# Mutations in a minibinder against a Hymenobacter STAS/SEC14 domain-containing protein

The target was a STAS/SEC14 domain-containing protein from Hymenobacter.

Target sequence: MASRSVYFENAAGRVWEEPLNYLRLDYYAAPREEVAFRALLTHVLQAMVRRGWGKMLIDQRKMVPYSDAERAWLVDEWLPRAIREGGYRYGAVVLAESPFARVSMTRLALASRELGNTYKTFDNEDDAAAWLTQAVLAR

Starting binder sequence: EEISEEEKEEVIDFLKSFIEFAERLDIFINNYGGDDEDEEIKDKFLKEIDEYDEQFKKLKKRIEENQ

The two are predicted to dock like this:
Amino acid sequence: MASRSVYFENAAGRVWEEPLNYLRLDYYAAPREEVAFRALLTHVLQAMVRRGWGKMLIDQRKMVPYSDAERAWLVDEWLPRAIREGGYRYGAVVLAESPFARVSMTRLALASRELGNTYKTFDNEDDAAAWLTQAVLAR
Amino acid sequence: EEISEEEKEEVIDFLKSFIEFAERLDIFINNYGGDDEDEEIKDKFLKEIDEYDEQFKKLKKRIEENQ
């Protein structure tokens, strides 16, 4: 029987490999340092490549807004690699409590829309997980 | 320095507008399909984000100058 396991954790957050074959990224509430942020996302990419899972649930409920530098790196470096190398197709976002964090995420999504990944937002993690477990199988 | 009641009201009004804007963005991203109409709407939202950023900077500057 599959169980949830922690793939990586640092000061910025935590990456899980979920039993229903999607990754989970939890952002912590603390402000993020660049090295920790990039390490966290690099481990997400490694897990995507290792598992062949192009699905991620992103828990942003406690996340501080993405900075301009974080957004630039995600758009210019991380997302293209996640899509090309990791097969990243579907991101389910559990909405941030902070409206500034919510806008920083949608600003990122709008700026990176041409990269071939689908983001959807949800008020709770159960709806996010339900969507992820069905979306990839539909092609 | 102390923030005036007028300045407090301006901050509150900005936050209310911004929260409503964030809700509109969430709805748009969930319905984004990538066609020409969506691209035009996306460009308008990106411009509106920049306008909110500028409005916030101007509000901060005016509050600081009134001290």

All structures, and the effect of each mutation on binding, were computed rather than measured.

## Contacts along the target helix

The first mutant carried I49M in the binder's second helix, where isoleucine had rested against target V103 and R107. It was a better predicted binder than the starting design and became the incumbent. Methionine kept both contacts and added target T106, while binder F14 and F21 gained contacts with target F100 and V103, respectively. The longer, unbranched side chain probably followed the helix surface more closely.

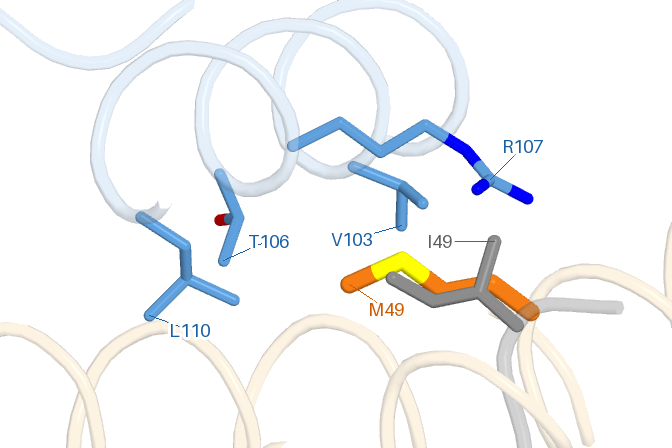
Binder mutation I49M, with the old side chain in gray, the new one in orange and target V103, T106, R107 and L110 in blue. Only one of the repeated predictions is pictured each time, with dashes for its possible hydrogen bonds; the text goes by what most predictions agree on, which may be fewer bonds.

In the binder's first helix, I29A shortened a side chain that lay against target A109 and L110. The result was a predicted loss, and I29 was retained. Alanine only grazed target T106, and the salt bridge between binder K42 and target E114 also disappeared. A methyl group was probably too small to cover this hydrophobic patch.

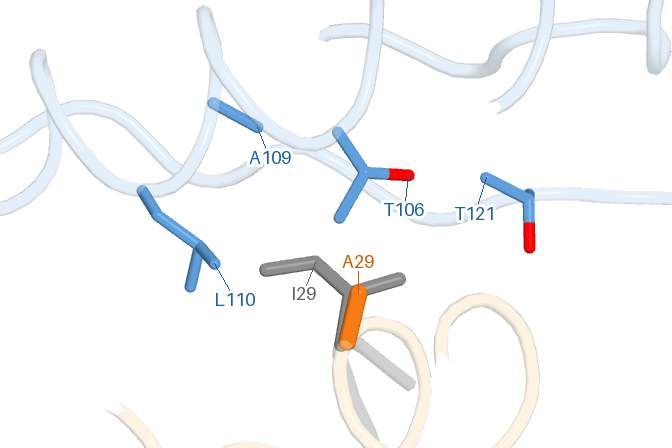
I29A beside target T106, A109, L110 and T121.

K42T replaced a lysine in the binder's second helix that touched target L110 and paired with target E114. This brought a predicted gain and was carried forward with I49M. Threonine gave up the salt bridge but contacted target L110 and R113, and binder E39 formed a salt bridge with that arginine. Removing a long, positively charged side chain may have let R113 settle against the binder.

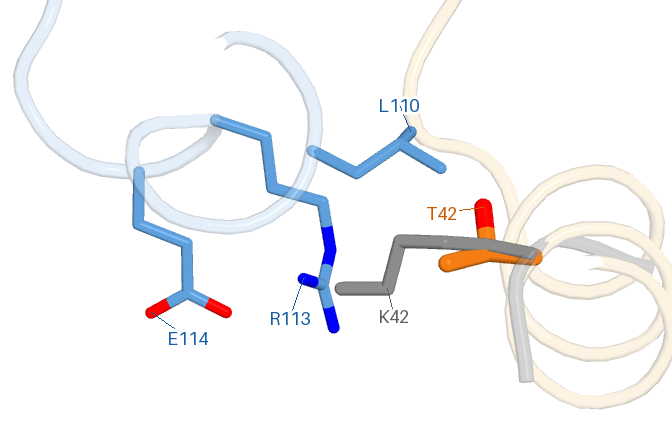
K42T with target L110, R113 and E114.

A22S added a hydroxyl to an alanine in the binder's first helix that only brushed target P99, R102 and V103. Predicted binding was essentially unchanged, so the incumbent kept A22. Serine made firmer contact with target P99, apparently fitting the space without offering a net advantage.

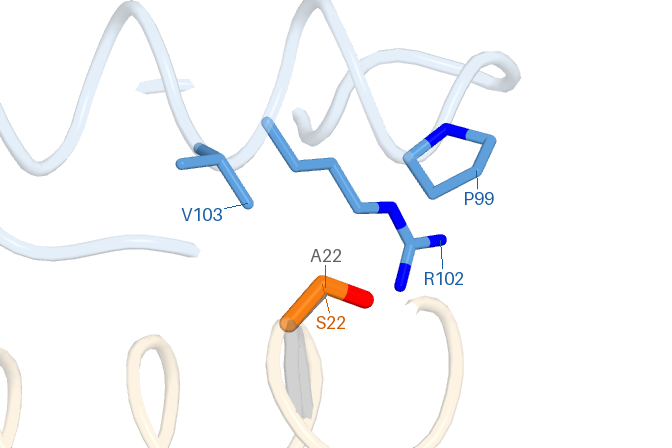
A22S near target P99, R102 and V103.

T42Y put an aromatic ring in place of the binder threonine lying against target L110 and R113. The mutant was a much poorer predicted binder and was set aside. Tyrosine kept both contacts and hydrogen-bonded to R113, but binder M49 lost its contact with target T106. The ring may have been too bulky for the neighboring surfaces to stay close, a cost that the new bond did not repay.

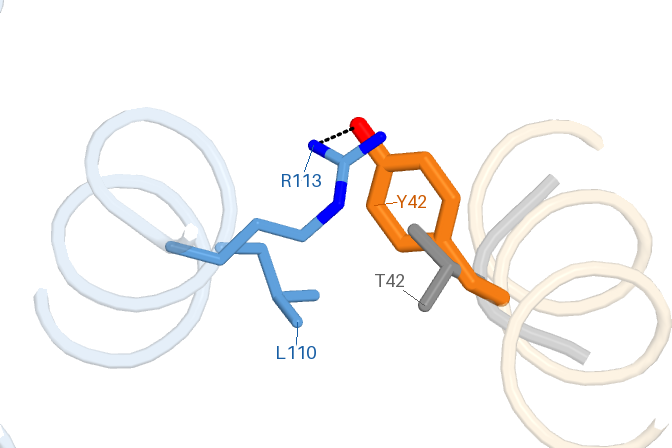
T42Y next to target L110 and R113.

## The two ends of the target helix

F18L exchanged a ring for a smaller aliphatic side chain in the binder's first helix, where phenylalanine touched target P99, F100 and V103. A predicted gain followed, and the mutation joined I49M and K42T in the incumbent. Leucine stayed against P99 and F100 but no longer reached V103, and binder N30 lost its packing against target T121 while remaining hydrogen-bonded to it. These contacts did not explain the gain, although leucine may have fitted the start of the target helix more easily.

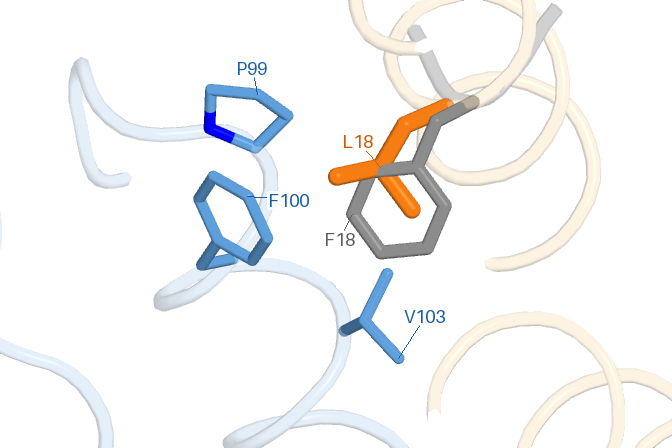
F18L with target P99, F100 and V103.

In the loop between the binder's helices, Y32Q replaced a tyrosine that both lay against target R113 and hydrogen-bonded to it. This made a poorer predicted binder, and Y32 stayed. Glutamine, although also able to form hydrogen bonds, scarcely reached the arginine. The rigid ring probably supplied a broad contact surface while holding its hydroxyl in position.

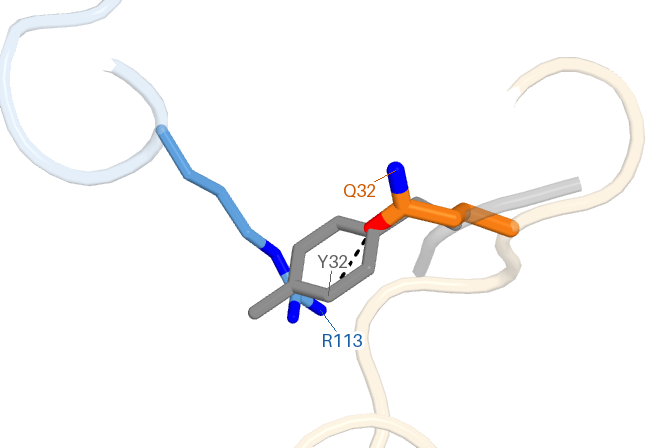
Y32Q beside target R113.

## The surface around target R107

M49Y introduced tyrosine where the binder's methionine spanned target V103, T106 and R107. The predicted loss was large, and the incumbent stood. Tyrosine touched V103 and R107 but not T106, and a new contact between binder L18 and target V103 did not compensate. A wide, rigid ring presumably could not adapt to this surface as methionine did.

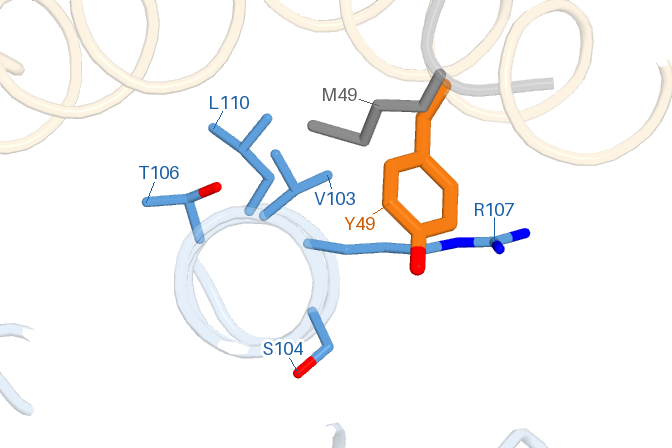
M49Y among target V103, S104, T106, R107 and L110.

At the adjacent binder position, D50P replaced an aspartate that formed a salt bridge with target R107. The mutant was a far poorer predicted binder and was not kept. Proline made no stable contact with the target, and the binder shifted. Binder I29 left target T106 and L110, and binder D26 left target L95, while binder L18, D26 and F28 picked up target V103, T121 and A109, respectively. Proline both removed the charge and probably distorted the second helix, and this mutant could not separate those effects.

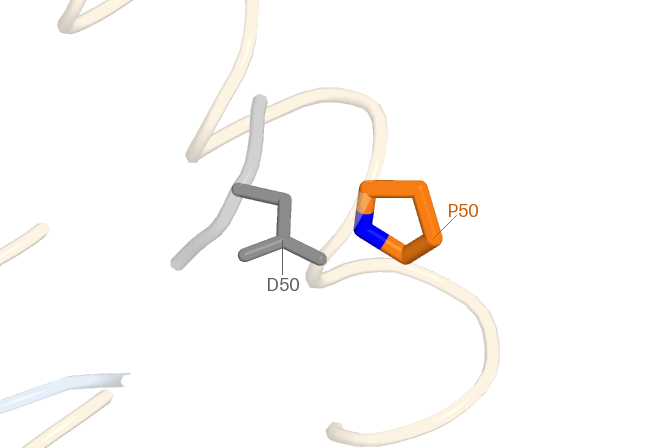
D50P, with the old binder overlaid on the new pose and no target residue near enough to be drawn.

## The target strand, target R102 and the binder's periphery

N30H altered an asparagine in the binder's first helix that hydrogen-bonded to the backbone and side chain of target T121 and made a backbone hydrogen bond with target K120. The outcome was a predicted loss, leaving N30 in place. Histidine kept the backbone bonds and lay against target K120 and F122, and binder A22 gained contact with target P99. The bond to the T121 side chain was gone, however, suggesting that precise polar pairing mattered more here than added contact.

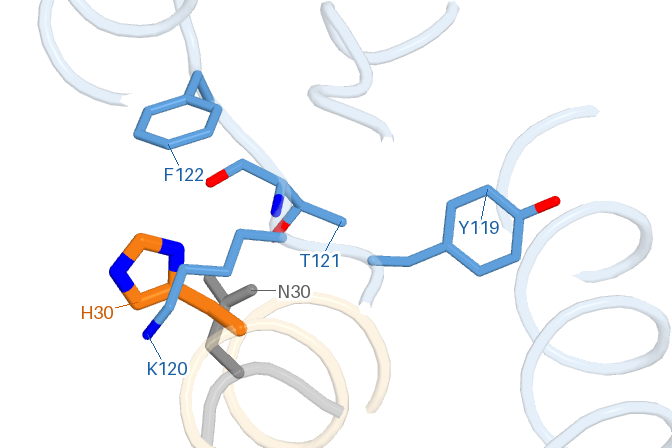
N30H alongside target Y119, K120, T121 and F122.

A22D placed a negative charge on the binder where alanine now rested against target R102. It produced a large predicted loss and was rejected. The mutant could not be placed on the target with confidence, so its contacts offered no reliable explanation. Despite the nearby arginine, a site that accepted alanine or serine may have been too tight, or too shielded from water, for a carboxylate.

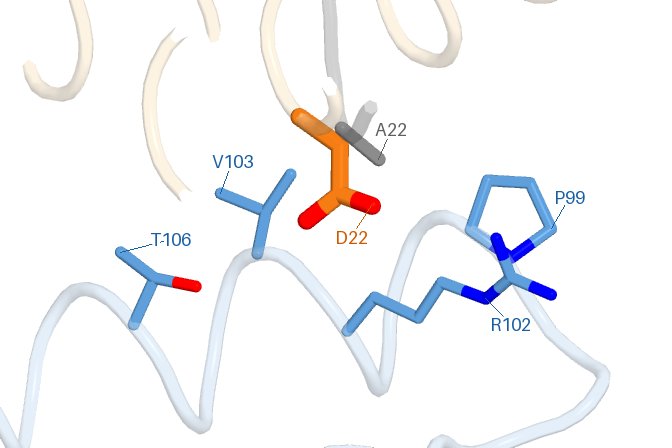
A22D with target P99, R102, V103 and T106.

Q55E added a negative charge to the binder's second helix, at a glutamine with no persistent target contact. There was no appreciable predicted gain or loss, and Q55 was retained. Glutamate did not engage the target either, which probably explained why the charge mattered so little.

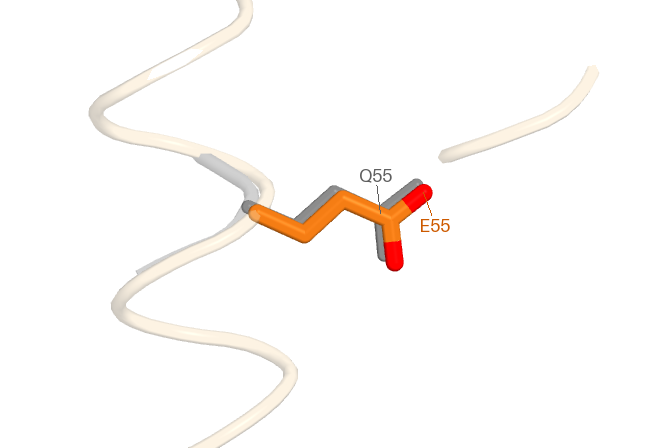
Q55E on the binder, with no target residue close enough to show.

N30M substituted a flexible, nonpolar side chain for the binder asparagine bonded to target K120 and T121. It was a poorer predicted binder than the incumbent and was dropped. Methionine made only glancing contact with those residues, and the hydrogen bonds disappeared. Hydrophobic surface seemed an inadequate substitute for an amide that could both donate and accept bonds along the strand.

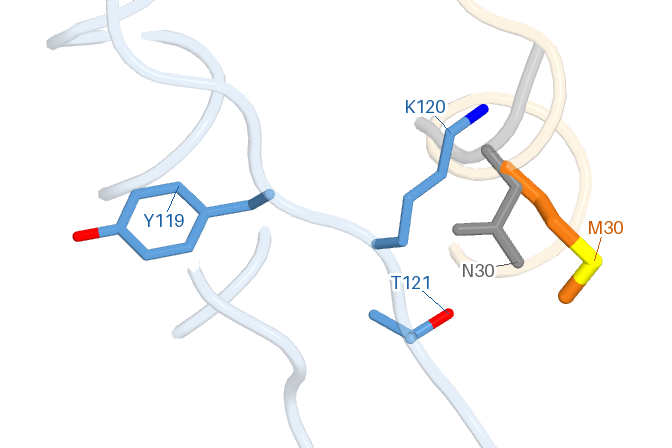
N30M near target Y119, K120 and T121.

N30Y put tyrosine at the same binder position, again replacing the asparagine that linked to target K120 and T121. A large predicted loss resulted, and the incumbent was unchanged. Tyrosine leaned on K120 but preserved none of the hydrogen bonds. Its hydroxyl probably lay too far out to mimic the amide, and its bulk may have added a further cost.

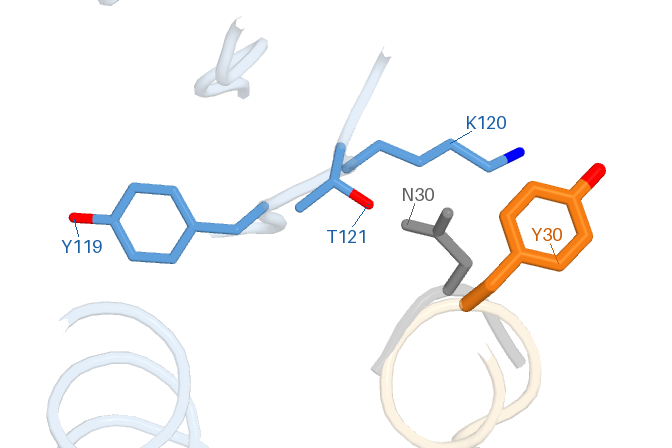
N30Y beside target Y119, K120 and T121.

## The face from target F100 to R113

L15F enlarged a leucine in the binder's first helix that touched target F100. The mutant was about as good a predicted binder as the incumbent, which kept L15. Phenylalanine contacted the same residue and found no new partner, suggesting that either hydrophobic side chain was sufficient.

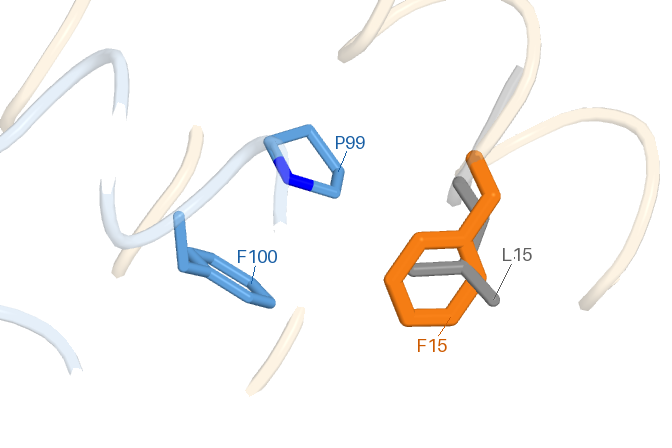
L15F with target P99 and F100.

T42F replaced the binder threonine contacting target L110 and R113 with phenylalanine. This gave a much poorer predicted binder, so T42 remained. The ring touched the same residues, and the contacts alone did not account for the result. Because tyrosine had fared similarly, aromatic bulk was the likeliest cause.

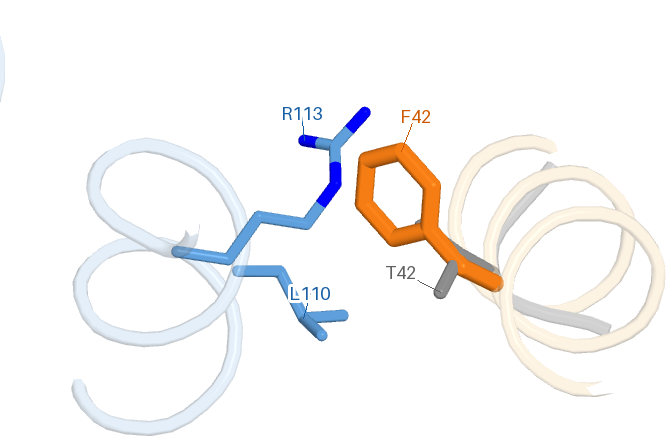
T42F next to target L110 and R113.

M49V shortened the binder side chain that extended across target V103, T106 and R107. The mutation caused a large predicted loss and was discarded. Valine kept V103 and R107 but missed T106, as isoleucine and tyrosine had. All were poorer predicted binders than their methionine counterparts, which suggested that the site rewarded reach combined with flexibility.

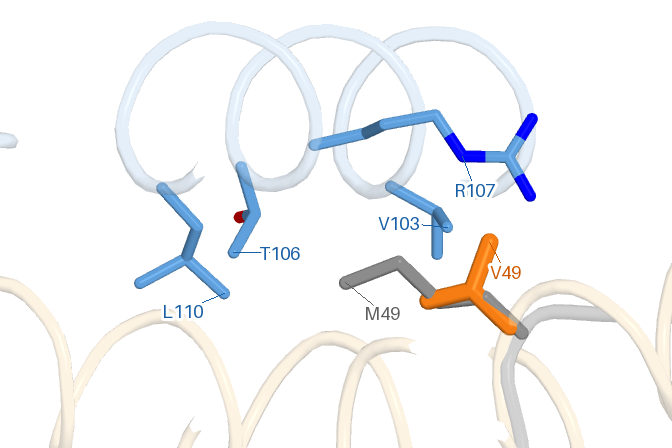
M49V among target V103, T106, R107 and L110.

E23Q neutralized a glutamate in the binder's first helix that made only marginal contact with target R102. Predicted binding stayed about level, and the mutation was not adopted. Glutamine likewise just skimmed the arginine, so the original charge had probably contributed little.

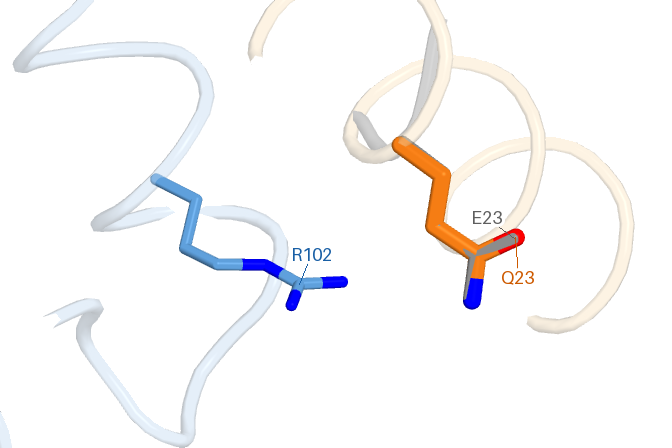
E23Q near target R102.

## The whole interface

The best design combined F18L, K42T and I49M. It was a far better predicted binder than the starting design, and its interface was modelled with confidence.

Final binder sequence: EEISEEEKEEVIDFLKSLIEFAERLDIFINNYGGDDEDEEITDKFLKEMDEYDEQFKKLKKRIEENQ

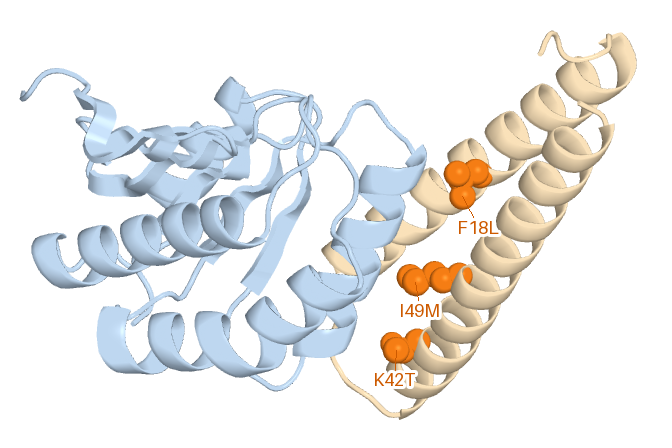
The final complex, with the target in pale blue, the binder in pale orange and the side chains that differ from the start as orange spheres.

The predictions favored a closely fitted hydrophobic cover for the target helix. In the final model, binder F14, L15, L18, I19 and F56 gathered around target P99 and F100, while binder F21, L25, F28, I29, L46 and M49 covered target V103, T106 and L110. On the binder, position 49 did best with long, flexible methionine, position 29 preferred isoleucine to alanine, and position 18 preferred leucine to phenylalanine. Position 42 favored compact threonine, and position 22 a small, neutral residue.

Around this surface, the predictions favored specific polar partners: binder N30 for the target strand at K120 and T121, and binder Y32 for target R113. Acidic residues met the target's arginines, with binder E39 at R113 and binder D50 and D53 at R107, although no mutant isolated the value of those charges. The substitutions tried at binder positions 15, 23 and 55 made little difference. The binder changes to avoid, according to the predictions, were aromatic rings at 42, tyrosine or valine at 49, aspartate at 22, proline at 50, truncation at 29, and replacements that gave up the hydrogen bonds at 30 or 32.